Interviewer: The target is a DUF2917 domain-containing protein from Andreprevotia, possibly just one domain of it. Its sequence is: MLNDQQHLNIPEQLQALPCGRVVVLPANAQVNVHAGLLWITDDGDQDIVLAAGNSHRGQGRMLAEALEPALFDVDRPDATPVAG

The starting antibody Fv, numbered sequentially along each chain, is: VH: EVKLEESGGGLVQAGGSMKLSCVASGFTFSDYNMNWVRQSPEKGLEWVAEIEQKEISYATHYAESVKGRFSISRDDSRSTVYLQMNNLRAEDTGIYYCTRVLDYYAMVMDYWGQGTSVTVSS VL: DIVLTQSPASLAVSPGQRATISCRPSESYGFSGFYWVNWFQQKPGQPPKLLIYASSNLYSGVPARFTGSGSGTDFSLNIHPMEEDDIAMYFCQQLYGNIWTFGGGTKLEIK

Structure prediction before any mutation:
């Protein structure tokens, strides 16, 4: 969770990452790649390269590097929904 | 409230050295990449250097014009980013801003300090 | 190296009219609709202030009369209706790889 970003109008949708840029992703998140190529590193001792149409749920601390300009979204581990 | 406060600027002779500091408050400093950006009438806004957050092992990046002469560093325990400037040239004259980067959502410098003025005389 | 070309360098607009500022990266990178620029406003004696991020998203507290648009190598900032408080310098910015680049700036004045 990114506590200090509550003042931005952050889209919940697609995010872009320039070629060669590395970012920190939320722990244990699922990454869904829509375009380009992402290299995911996590605590599971595996390097995963994701192309468009592919997804991966990481283990623990996650980093992503764009090997090609990439477009993706992130499904965070969610809080339990409030029963309605 | 996010605040960035630069200090350390002033007058320096060409060939000299100067170290700038930027103290941050109002956010979890170690979670953010930090930058120095300078501004002059001749060149406008010019990115100088970036130091990335702890999770990206404090990786550093420099504009070609300052590589080998400038060094960016940070001390997360003091919420402070530094710029060591060596072998200064007249073209390094300008106002130096410290900026915070919001990365994977927006890739933007969302907060800027007031700047510290650097004048390099020959 | 990426160059961001802003035009015009100077613009005078009557209050109530539309101001349009252009930013053109030297190359098209990534996905035309998703590789974008940020826009900043700078008033005399002040640091730049974020207006628009990721080409079209309005930063918190910025009036809705500011709109951003564009894709590929052609981005614009629109101000409509123009107000006296909008007199300032405007800059676009882009990150490509690990290199940050700013446009040369546009001075906006009242006509």
């Amino acid at each position: 969770m990114l506590n200090d970003q509550q003042h931005l109008n952050i889209p919940e949708q697609l995010q872009a990452l320039p070629c060669g840029r590395v970012v920190v992703l939320p722990a244990n998140a699922q990454v869904n790649v829509h375009a380009g190529l992402l290299w995911i590193t996590d605590d599971g001792d595996q390097d995963i390269v994701l192309a468009a149409g592919n997804s991966h749920r990481g283990q623990g601390r996650m980093l992503a590097e764009a090997l090609e300009p990439a477009l993706f979204d992130v499904d965070r581990p969610d809080a339990t929904p409030v029963a309605g | 409230e996010v605040k960035l406060e630069e200090s350390g600027g002033g007058l320096v002779q060409a060939g000299g050295s100067m170290k700038l500091s930027c103290v941050a408050s109002g956010f979890t400093f170690s979670d953010y990449n930090m930058n120095w950006v300078r501004q002059s009438p001749e060149k406008g806004l010019e990115w100088v250097a970036e130091i990335e957050q702890k999770e990206i092992s404090y990786a550093t990046h420099y504009a070609e014009s300052v590589k080998g002469r400038f060094s960016i560093s940070r001390d997360d325990s003091r919420s402070t980013v530094y710029l060591q400037m060596n072998n200064l040239r007249a073209e390094d004259t300008g106002i130096y801003y410290c900026t915070r980067v919001l990365d994977y959502y927006a890739m933007v410098m969302d907060y800027w300090g007031q700047g510290t003025s650097v004048t390099v005389s020959s | 190296d990426i160059v961001l070309t802003q035009s015009p360098a100077s613009l005078a607009v009557s209050p109530g009219q539309r101001a349009t500022i252009s930013c053109r990266p030297s190359e098209s990178y990534g996905f035309s609709g998703f590789y974008w620029v940020n826009w900043f406003q700078q008033k005399p004696g002040q640091p730049p202030k974020l207006l628009i991020y990721a080409s079209s998203n309005l930063y918190s507290g910025v009036p809705a009369r500011f709109t951003g648009s564009g894709s590929g190598t052609d981005f614009s900032l629109n101000i409509h209706p123009m107000e006296e408080d909008d007199i300032a310098m405007y800059f676009c910015q882009q990150l490509y790889g690990n290199i940050w680049t700013f446009g040369g700036g546009t001075k906006l004045e009242i006509k």

Where does it sit?

Designer: Across target strands carrying Ala16, Arg21, Val22, Val24 and Leu71, and onto the target's N-terminal stretch. Heavy-chain Glu50 and Glu52 pair with Arg21, while light-chain aromatics cover a nonpolar patch around Pro69. Residues I mention without a chain are the target's. Nothing is measured in a lab: structures and effects alike come from prediction.

Interviewer: A script picks the swaps, and each round is compared with the incumbent, the best design so far. What about heavy-chain Glu55 to Trp with light-chain Trp100 to Tyr?

Designer: Predicted affinity falls. The glutamate lies against Val24 and forms a salt bridge with Arg61, whereas tryptophan only leans on Arg61. The light-chain position grazes Arg21 either way. Losing the charge pair may matter, although heavy-chain Asp31 picks up a bridge to Arg61.

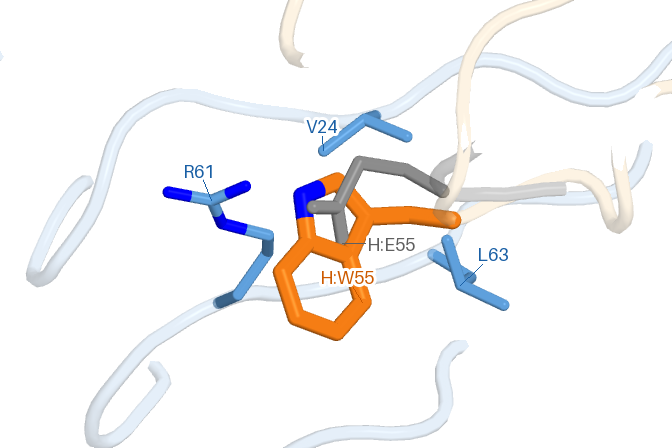
Heavy-chain Glu55 to Trp near Val24, Arg61 and Leu63, with the old side chain gray, the new one orange and target residues blue. The close-ups each come from a single predicted structure, whose polar contacts are dashed; some don't hold up in repeat predictions, and the text doesn't count them.

Interviewer: Heavy-chain Tyr104 to Phe, with light-chain Phe31 to Glu?

Designer: Predicted affinity rises, making this the incumbent. Without its hydroxyl, the CDR-H3 ring keeps Pro26 but trades Gln15, Val23 and Leu25 for Gln5 and Gln6, and its backbone hydrogen-bonds to Gln5. The light-chain glutamate gives up phenylalanine's hold on the Pro69 patch. Heavy-chain Tyr105 and light-chain Asn57 gain hydrogen bonds to Gln13, which may compensate, but neither swap can be credited alone.

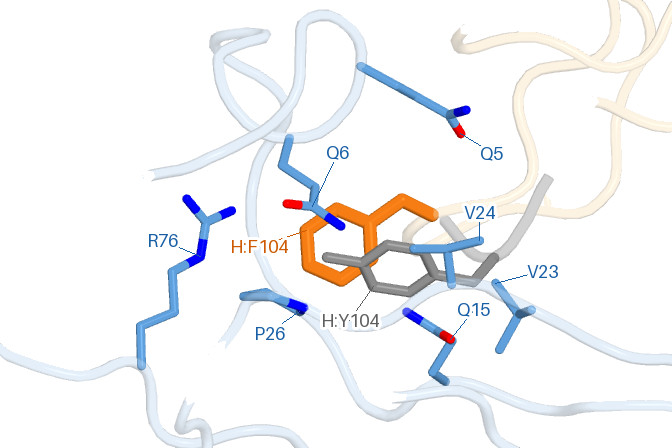
Heavy-chain Tyr104 to Phe among Gln5, Gln6, Gln15, Val23 and Pro26.

Interviewer: Heavy-chain Tyr32 to Gly and heavy-chain Tyr105 to Asp?

Designer: That ranks lower. Glycine has no side chain to replace the CDR-H1 tyrosine's hydrogen bond to Asp4 or its contact with Gln5. The aspartate finds His7, Leu8 and a salt bridge with Arg76, but the Gln13 bond goes and the pose shifts. The new polar contacts apparently don't cover the losses.

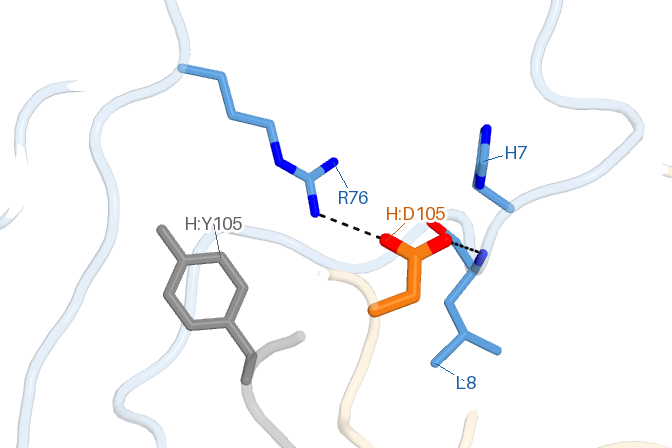
Heavy-chain Tyr105 to Asp near His7, Leu8 and Arg76, with the old binder laid onto the new pose.

Interviewer: Light-chain Gly33 to Asp and light-chain Tyr35 to Leu?

Designer: The predicted effect is negative. Neither CDR-L1 position touches the target steadily, before or after, so direct contacts don't explain it. The hydrogen bonds to Gln13 disappear elsewhere, perhaps because the loop changes shape.

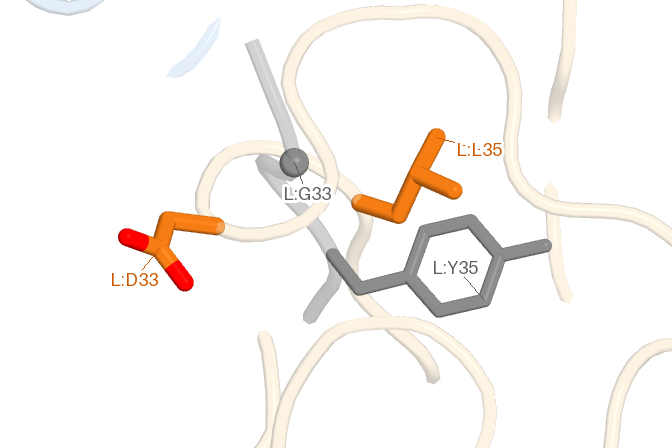
Light-chain Tyr35 to Leu and Gly33 to Asp, with no target residue close enough to draw.

Interviewer: What happens with heavy-chain Ile56 to Leu and heavy-chain Asp103 to Thr?

Designer: Predicted affinity is lower. Leucine covers Val22 and Val24 much as isoleucine does in CDR-H2. Threonine drops the aspartate's hydrogen bonds to Gln5 and only brushes Gln15 and Val23. The pose moves and CDR-H1 loses contacts with Asn3 and Asp4, possibly with nothing comparable to replace them.

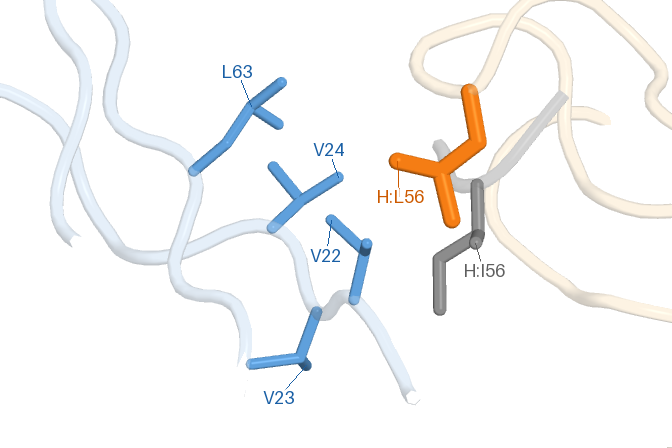
Heavy-chain Ile56 to Leu beside Val22, Val23, Val24 and Leu63.

Interviewer: Heavy-chain Phe104 to Val, plus light-chain Tyr53 to Trp?

Designer: Predicted affinity falls sharply. Valine keeps Pro26 but loses Gln5 and Gln6, plausibly because it is too short. The framework tryptophan extends the tyrosine's Ile10 contact to Leu8 and Pro11, yet the binder shifts and loses contacts with Asn3 and Asp4.

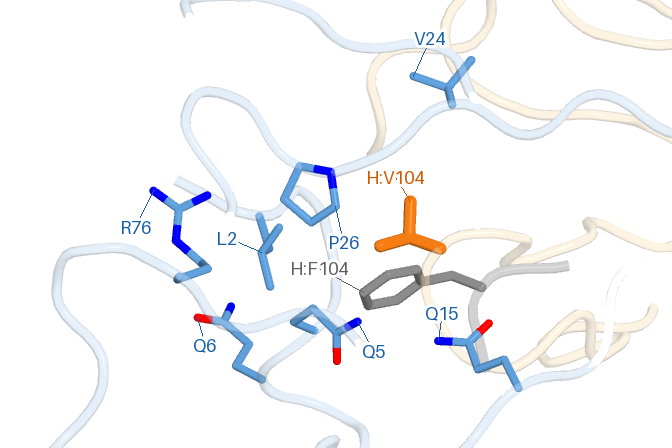
Heavy-chain Phe104 to Val near Gln5, Gln6 and Pro26.

Interviewer: Heavy-chain Tyr32 to Trp with heavy-chain Leu102 to Phe?

Designer: It ranks lower. The tyrosine holds Asp4 and Gln5, and the leucine touches Gln5 and Ile10. Neither replacement makes steady contact, and the pose changes. The larger rings may not fit against this stretch.

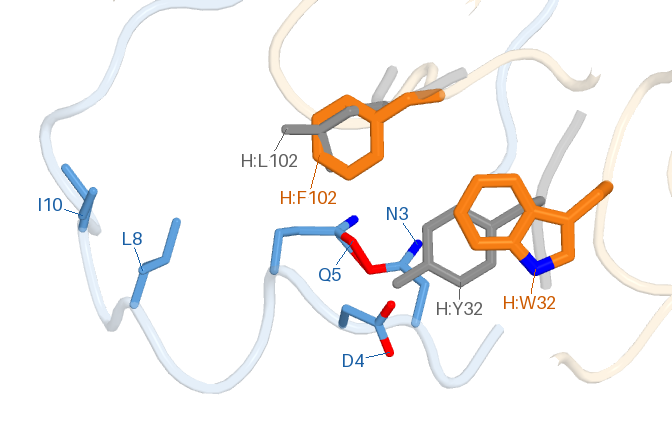
Heavy-chain Leu102 to Phe and Tyr32 to Trp near Asp4, Gln5 and Ile10.

Interviewer: And heavy-chain Tyr32 to Arg with heavy-chain Val101 to Phe?

Designer: Here the predicted effect is negative. Arginine could in principle pair with Asp4, but it settles on nothing, and the pose shifts. Phenylalanine, like the valine, only skims Arg21. Glycine, tryptophan and arginine all lose Asp4, suggesting that tyrosine's ring and hydroxyl suit this pose.

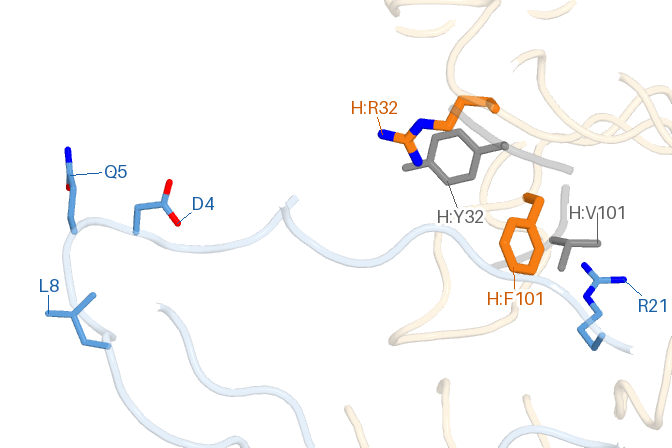
Heavy-chain Tyr32 to Arg and Val101 to Phe near Asp4, Gln5 and Arg21.

Interviewer: Light-chain Ser32 to Ile and light-chain Trp36 to Phe?

Designer: Predicted affinity is higher, and both swaps carry forward. Serine has no steady contact, while isoleucine reaches Pro69, Ala70 and Leu71, which light-chain Phe31 covers in the starting design. The smaller ring keeps Ala16 and Pro18 and adds Leu17. Better burial of nonpolar surface probably outweighs the loss of heavy-chain Glu52's bridge to Arg21.

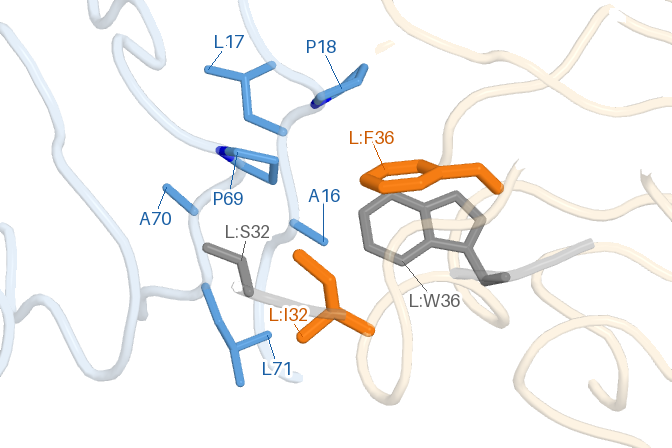
Light-chain Trp36 to Phe and Ser32 to Ile against Ala16, Leu17, Pro18, Pro69, Ala70 and Leu71.

Interviewer: Heavy-chain Asp103 to Thr, this time with light-chain Tyr35 to Leu?

Designer: This ranks far lower. Threonine keeps the hydrogen bonds to Gln5 but not the backbone bond to Gln15. In this incumbent, light-chain Tyr35 rests on Leu14, Ala16 and Leu71, and leucine loses them all. That uncovered surface may contribute, along with CDR-H1's lost contacts at Asp4.

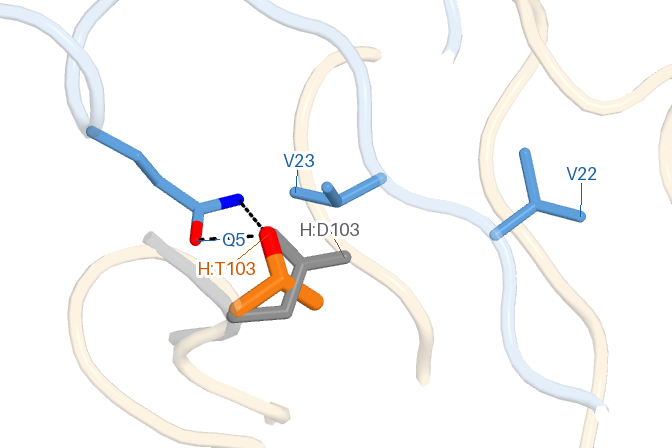
Heavy-chain Asp103 to Thr near Gln5, Val22 and Val23.

Interviewer: What do light-chain Gly33 to Asp and light-chain Tyr35 to Leu do on this incumbent?

Designer: Predicted affinity falls again. The aspartate, like the glycine, finds no partner, and now the tyrosine has nonpolar contacts to lose. Heavy-chain Tyr105 gains a backbone bond with Ala16 but gives up its bond to Arg76. Since this pair also ranks lower when the tyrosine has no contact, loop shape may matter too.

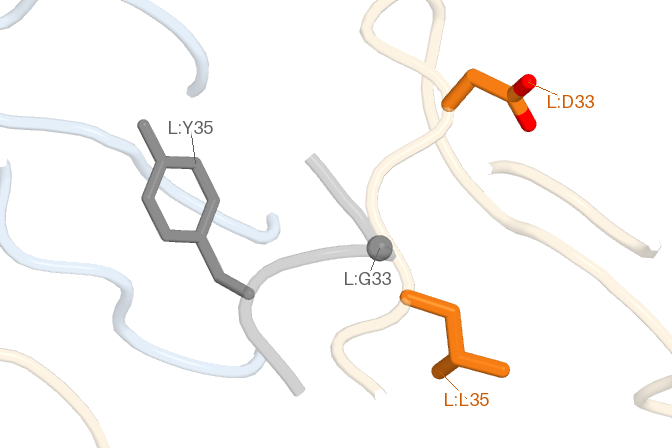
Light-chain Tyr35 to Leu and Gly33 to Asp, with the old binder laid onto the new pose and no target residue close enough to draw.

Interviewer: Heavy-chain Phe104 to Leu with light-chain Tyr29 to Ser?

Designer: Predicted affinity is lower. Leucine preserves most of the phenylalanine's contacts, missing only Gln15. Serine loses the tyrosine's contact with Pro18 and Pro69. Aromatic rings pack well against proline, so I suspect the light-chain swap, though it isn't isolated.

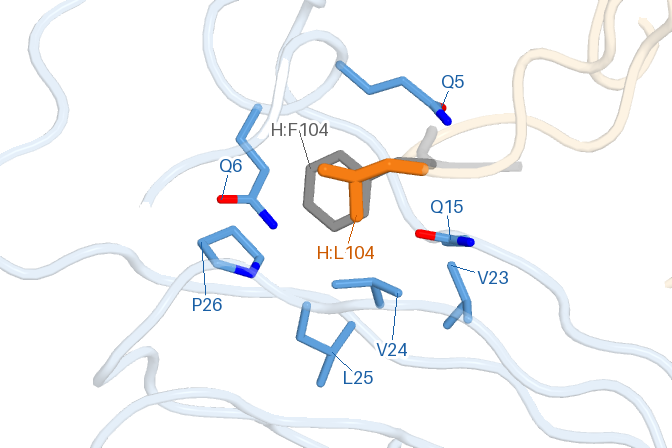
Heavy-chain Phe104 to Leu near Gln5, Gln6, Gln15 and Pro26.

Interviewer: Heavy-chain Asp103 to Tyr and light-chain Leu95 to Thr?

Designer: The predicted effect is strongly negative. Tyrosine touches Val23 instead of hydrogen-bonding to Gln5 and Gln15. In CDR-L3, the leucine lies against Pro18 and Arg21, and the shorter, more polar threonine reaches neither. That likely leaves a gap in the middle of the site.

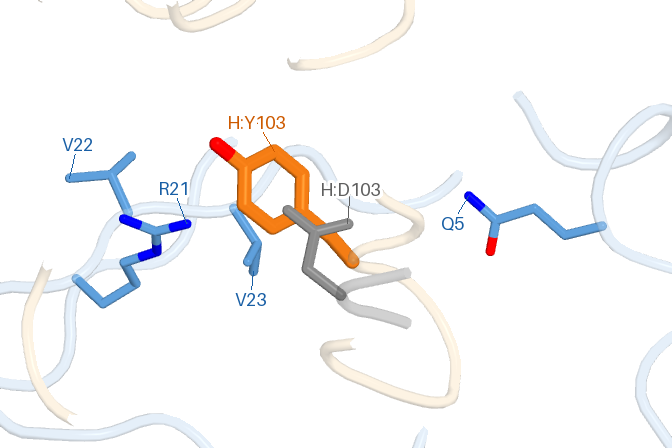
Heavy-chain Asp103 to Tyr near Gln5, Arg21 and Val23.

Interviewer: Light-chain Tyr35 to Ser with light-chain Asn57 to Tyr?

Designer: The pair ranks lower. Serine, like leucine, lets go of Leu14, Ala16 and Leu71. In CDR-L2, the new tyrosine touches Gln13 without the asparagine's hydrogen bond. Either loss could be responsible.

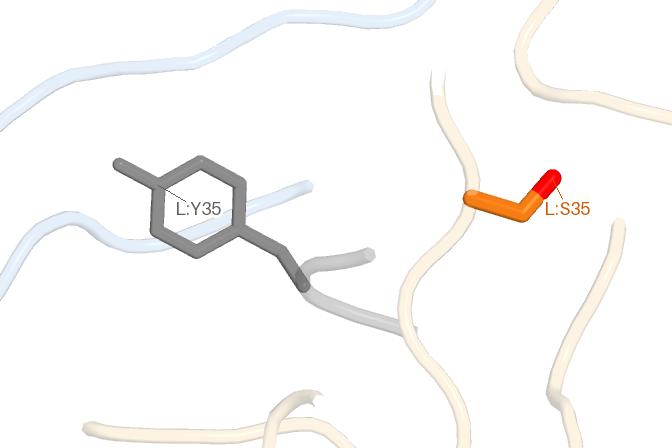
Light-chain Tyr35 to Ser, with the old binder laid onto the new pose and no target residue close enough to draw.

Interviewer: Heavy-chain Tyr32 to Thr and heavy-chain Ile56 to Phe?

Designer: Predicted affinity is far lower, and the binder can't be placed reliably, so the new contacts are unknown. The tyrosine holds Asp4 and Gln5, and the isoleucine fits against Val22, Val23 and Val24. Disturbing both anchors together may be too much.

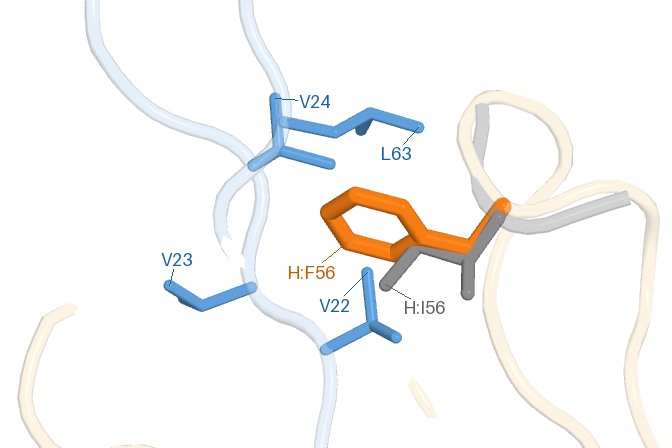
Heavy-chain Ile56 to Phe near Val22, Val23 and Val24, with the variant laid onto the earlier design's pose.

Interviewer: Light-chain Tyr29 to Phe and light-chain Ile32 to Ser?

Designer: Predicted affinity falls steeply. Phenylalanine loses Pro18 and hardly reaches Pro69, while serine abandons Pro69, Ala70 and Leu71. The pose shifts as well. This fits the idea that CDR-L1 needs to cover that patch, and a ring without the hydroxyl doesn't secure it here.

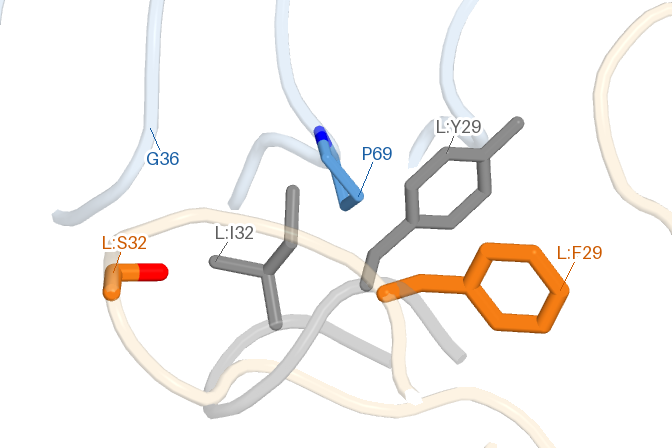
Light-chain Ile32 to Ser and Tyr29 to Phe near Gly36 and Pro69, with the old binder laid onto the new pose.

Interviewer: Heavy-chain Phe104 to Glu, together with light-chain Tyr29 to Asn?

Designer: It ranks much lower. Glutamate loses Gln5, Gln6 and Pro26 and merely grazes Gln15, asparagine loses both Pro18 and Pro69, and the binder moves. These polar side chains seem poor substitutes for rings lying against proline. Heavy-chain Glu52 regains Arg21, as in several other lower-ranked designs, so that bridge is evidently not enough.

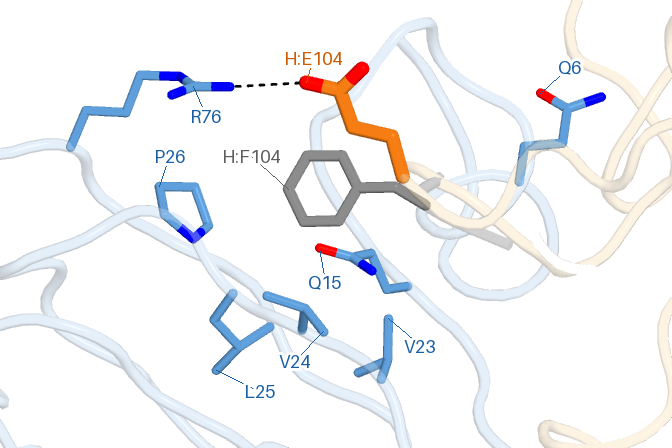
Heavy-chain Phe104 to Glu near Gln6, Gln15 and Pro26.

Interviewer: Heavy-chain Asp103 to Thr with heavy-chain Met107 to Pro?

Designer: Predicted affinity rises, and this becomes the incumbent. Proline exchanges methionine's Leu17 contact for Pro18 and Arg21, while threonine gives up the Gln5 and Gln15 hydrogen bonds. The pose shifts, shedding contacts with Asn3 and Asp4. Meanwhile heavy-chain Tyr105 bonds backbone to backbone with Ala16, and light-chain Tyr29 hydrogen-bonds to the Cys19 backbone. The same threonine ranks lower with other partners, so I infer that proline, perhaps by stiffening CDR-H3, makes this arrangement favorable. Proline is never tested alone, though.

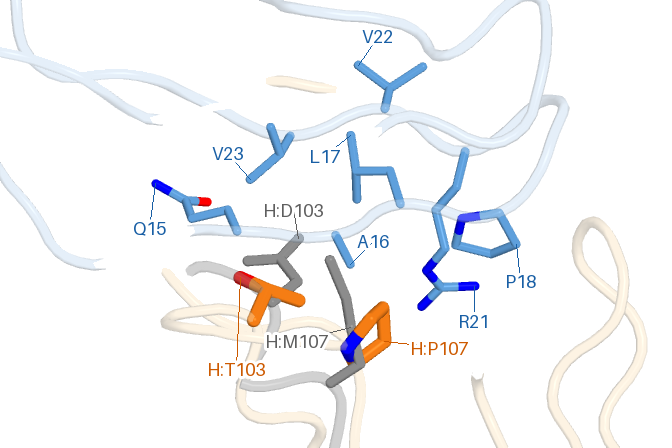
Heavy-chain Met107 to Pro and Asp103 to Thr near Gln15, Leu17, Pro18, Arg21 and Val23.

Interviewer: Which design is best overall?

Designer: That last one, which ranks far higher than the start and has a confidently predicted interface. It carries heavy-chain Asp103 to Thr, Tyr104 to Phe and Met107 to Pro, with light-chain Phe31 to Glu, Ser32 to Ile and Trp36 to Phe. Its sequence is: VH: EVKLEESGGGLVQAGGSMKLSCVASGFTFSDYNMNWVRQSPEKGLEWVAEIEQKEISYATHYAESVKGRFSISRDDSRSTVYLQMNNLRAEDTGIYYCTRVLTFYAPVMDYWGQGTSVTVSS VL: DIVLTQSPASLAVSPGQRATISCRPSESYGEIGFYFVNWFQQKPGQPPKLLIYASSNLYSGVPARFTGSGSGTDFSLNIHPMEEDDIAMYFCQQLYGNIWTFGGGTKLEIK

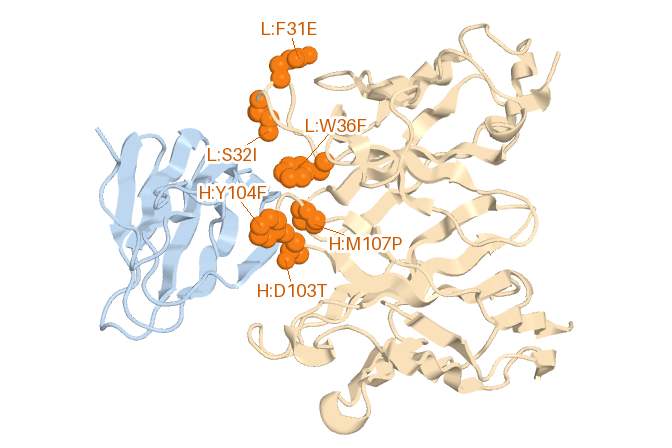
The whole final complex, with the target pale blue, the binder pale orange and side chains that differ from the start as orange spheres.

Interviewer: So what does this target want from a binder?

Designer: The predictions favor nonpolar cover from Ala16 to Pro18 and from Pro69 to Leu71, supplied by light-chain Tyr29, Ile32, Phe34 and Phe36. Around Arg21 they favor an acid at heavy-chain Glu50, a hydrogen-bonding partner at light-chain Asn98, and compact nonpolar packing from light-chain Leu95 and heavy-chain Pro107. Val22 to Val24 suit the branched heavy-chain Ile56, with heavy-chain Glu55 alongside to pair with Arg61. Heavy-chain Tyr105 adds a backbone bond to Ala16. The target's N-terminal stretch drops out of the final interface, so it appears dispensable in that pose.

As for what to avoid, the predictions disfavor small or polar replacements at light-chain positions 29, 32 and 95, removing the ring at light-chain 35 or heavy-chain 104, replacing heavy-chain Tyr32, and bulky aromatics at heavy-chain 55 or 56. Every swap comes paired with another, so these preferences are inferences from combinations.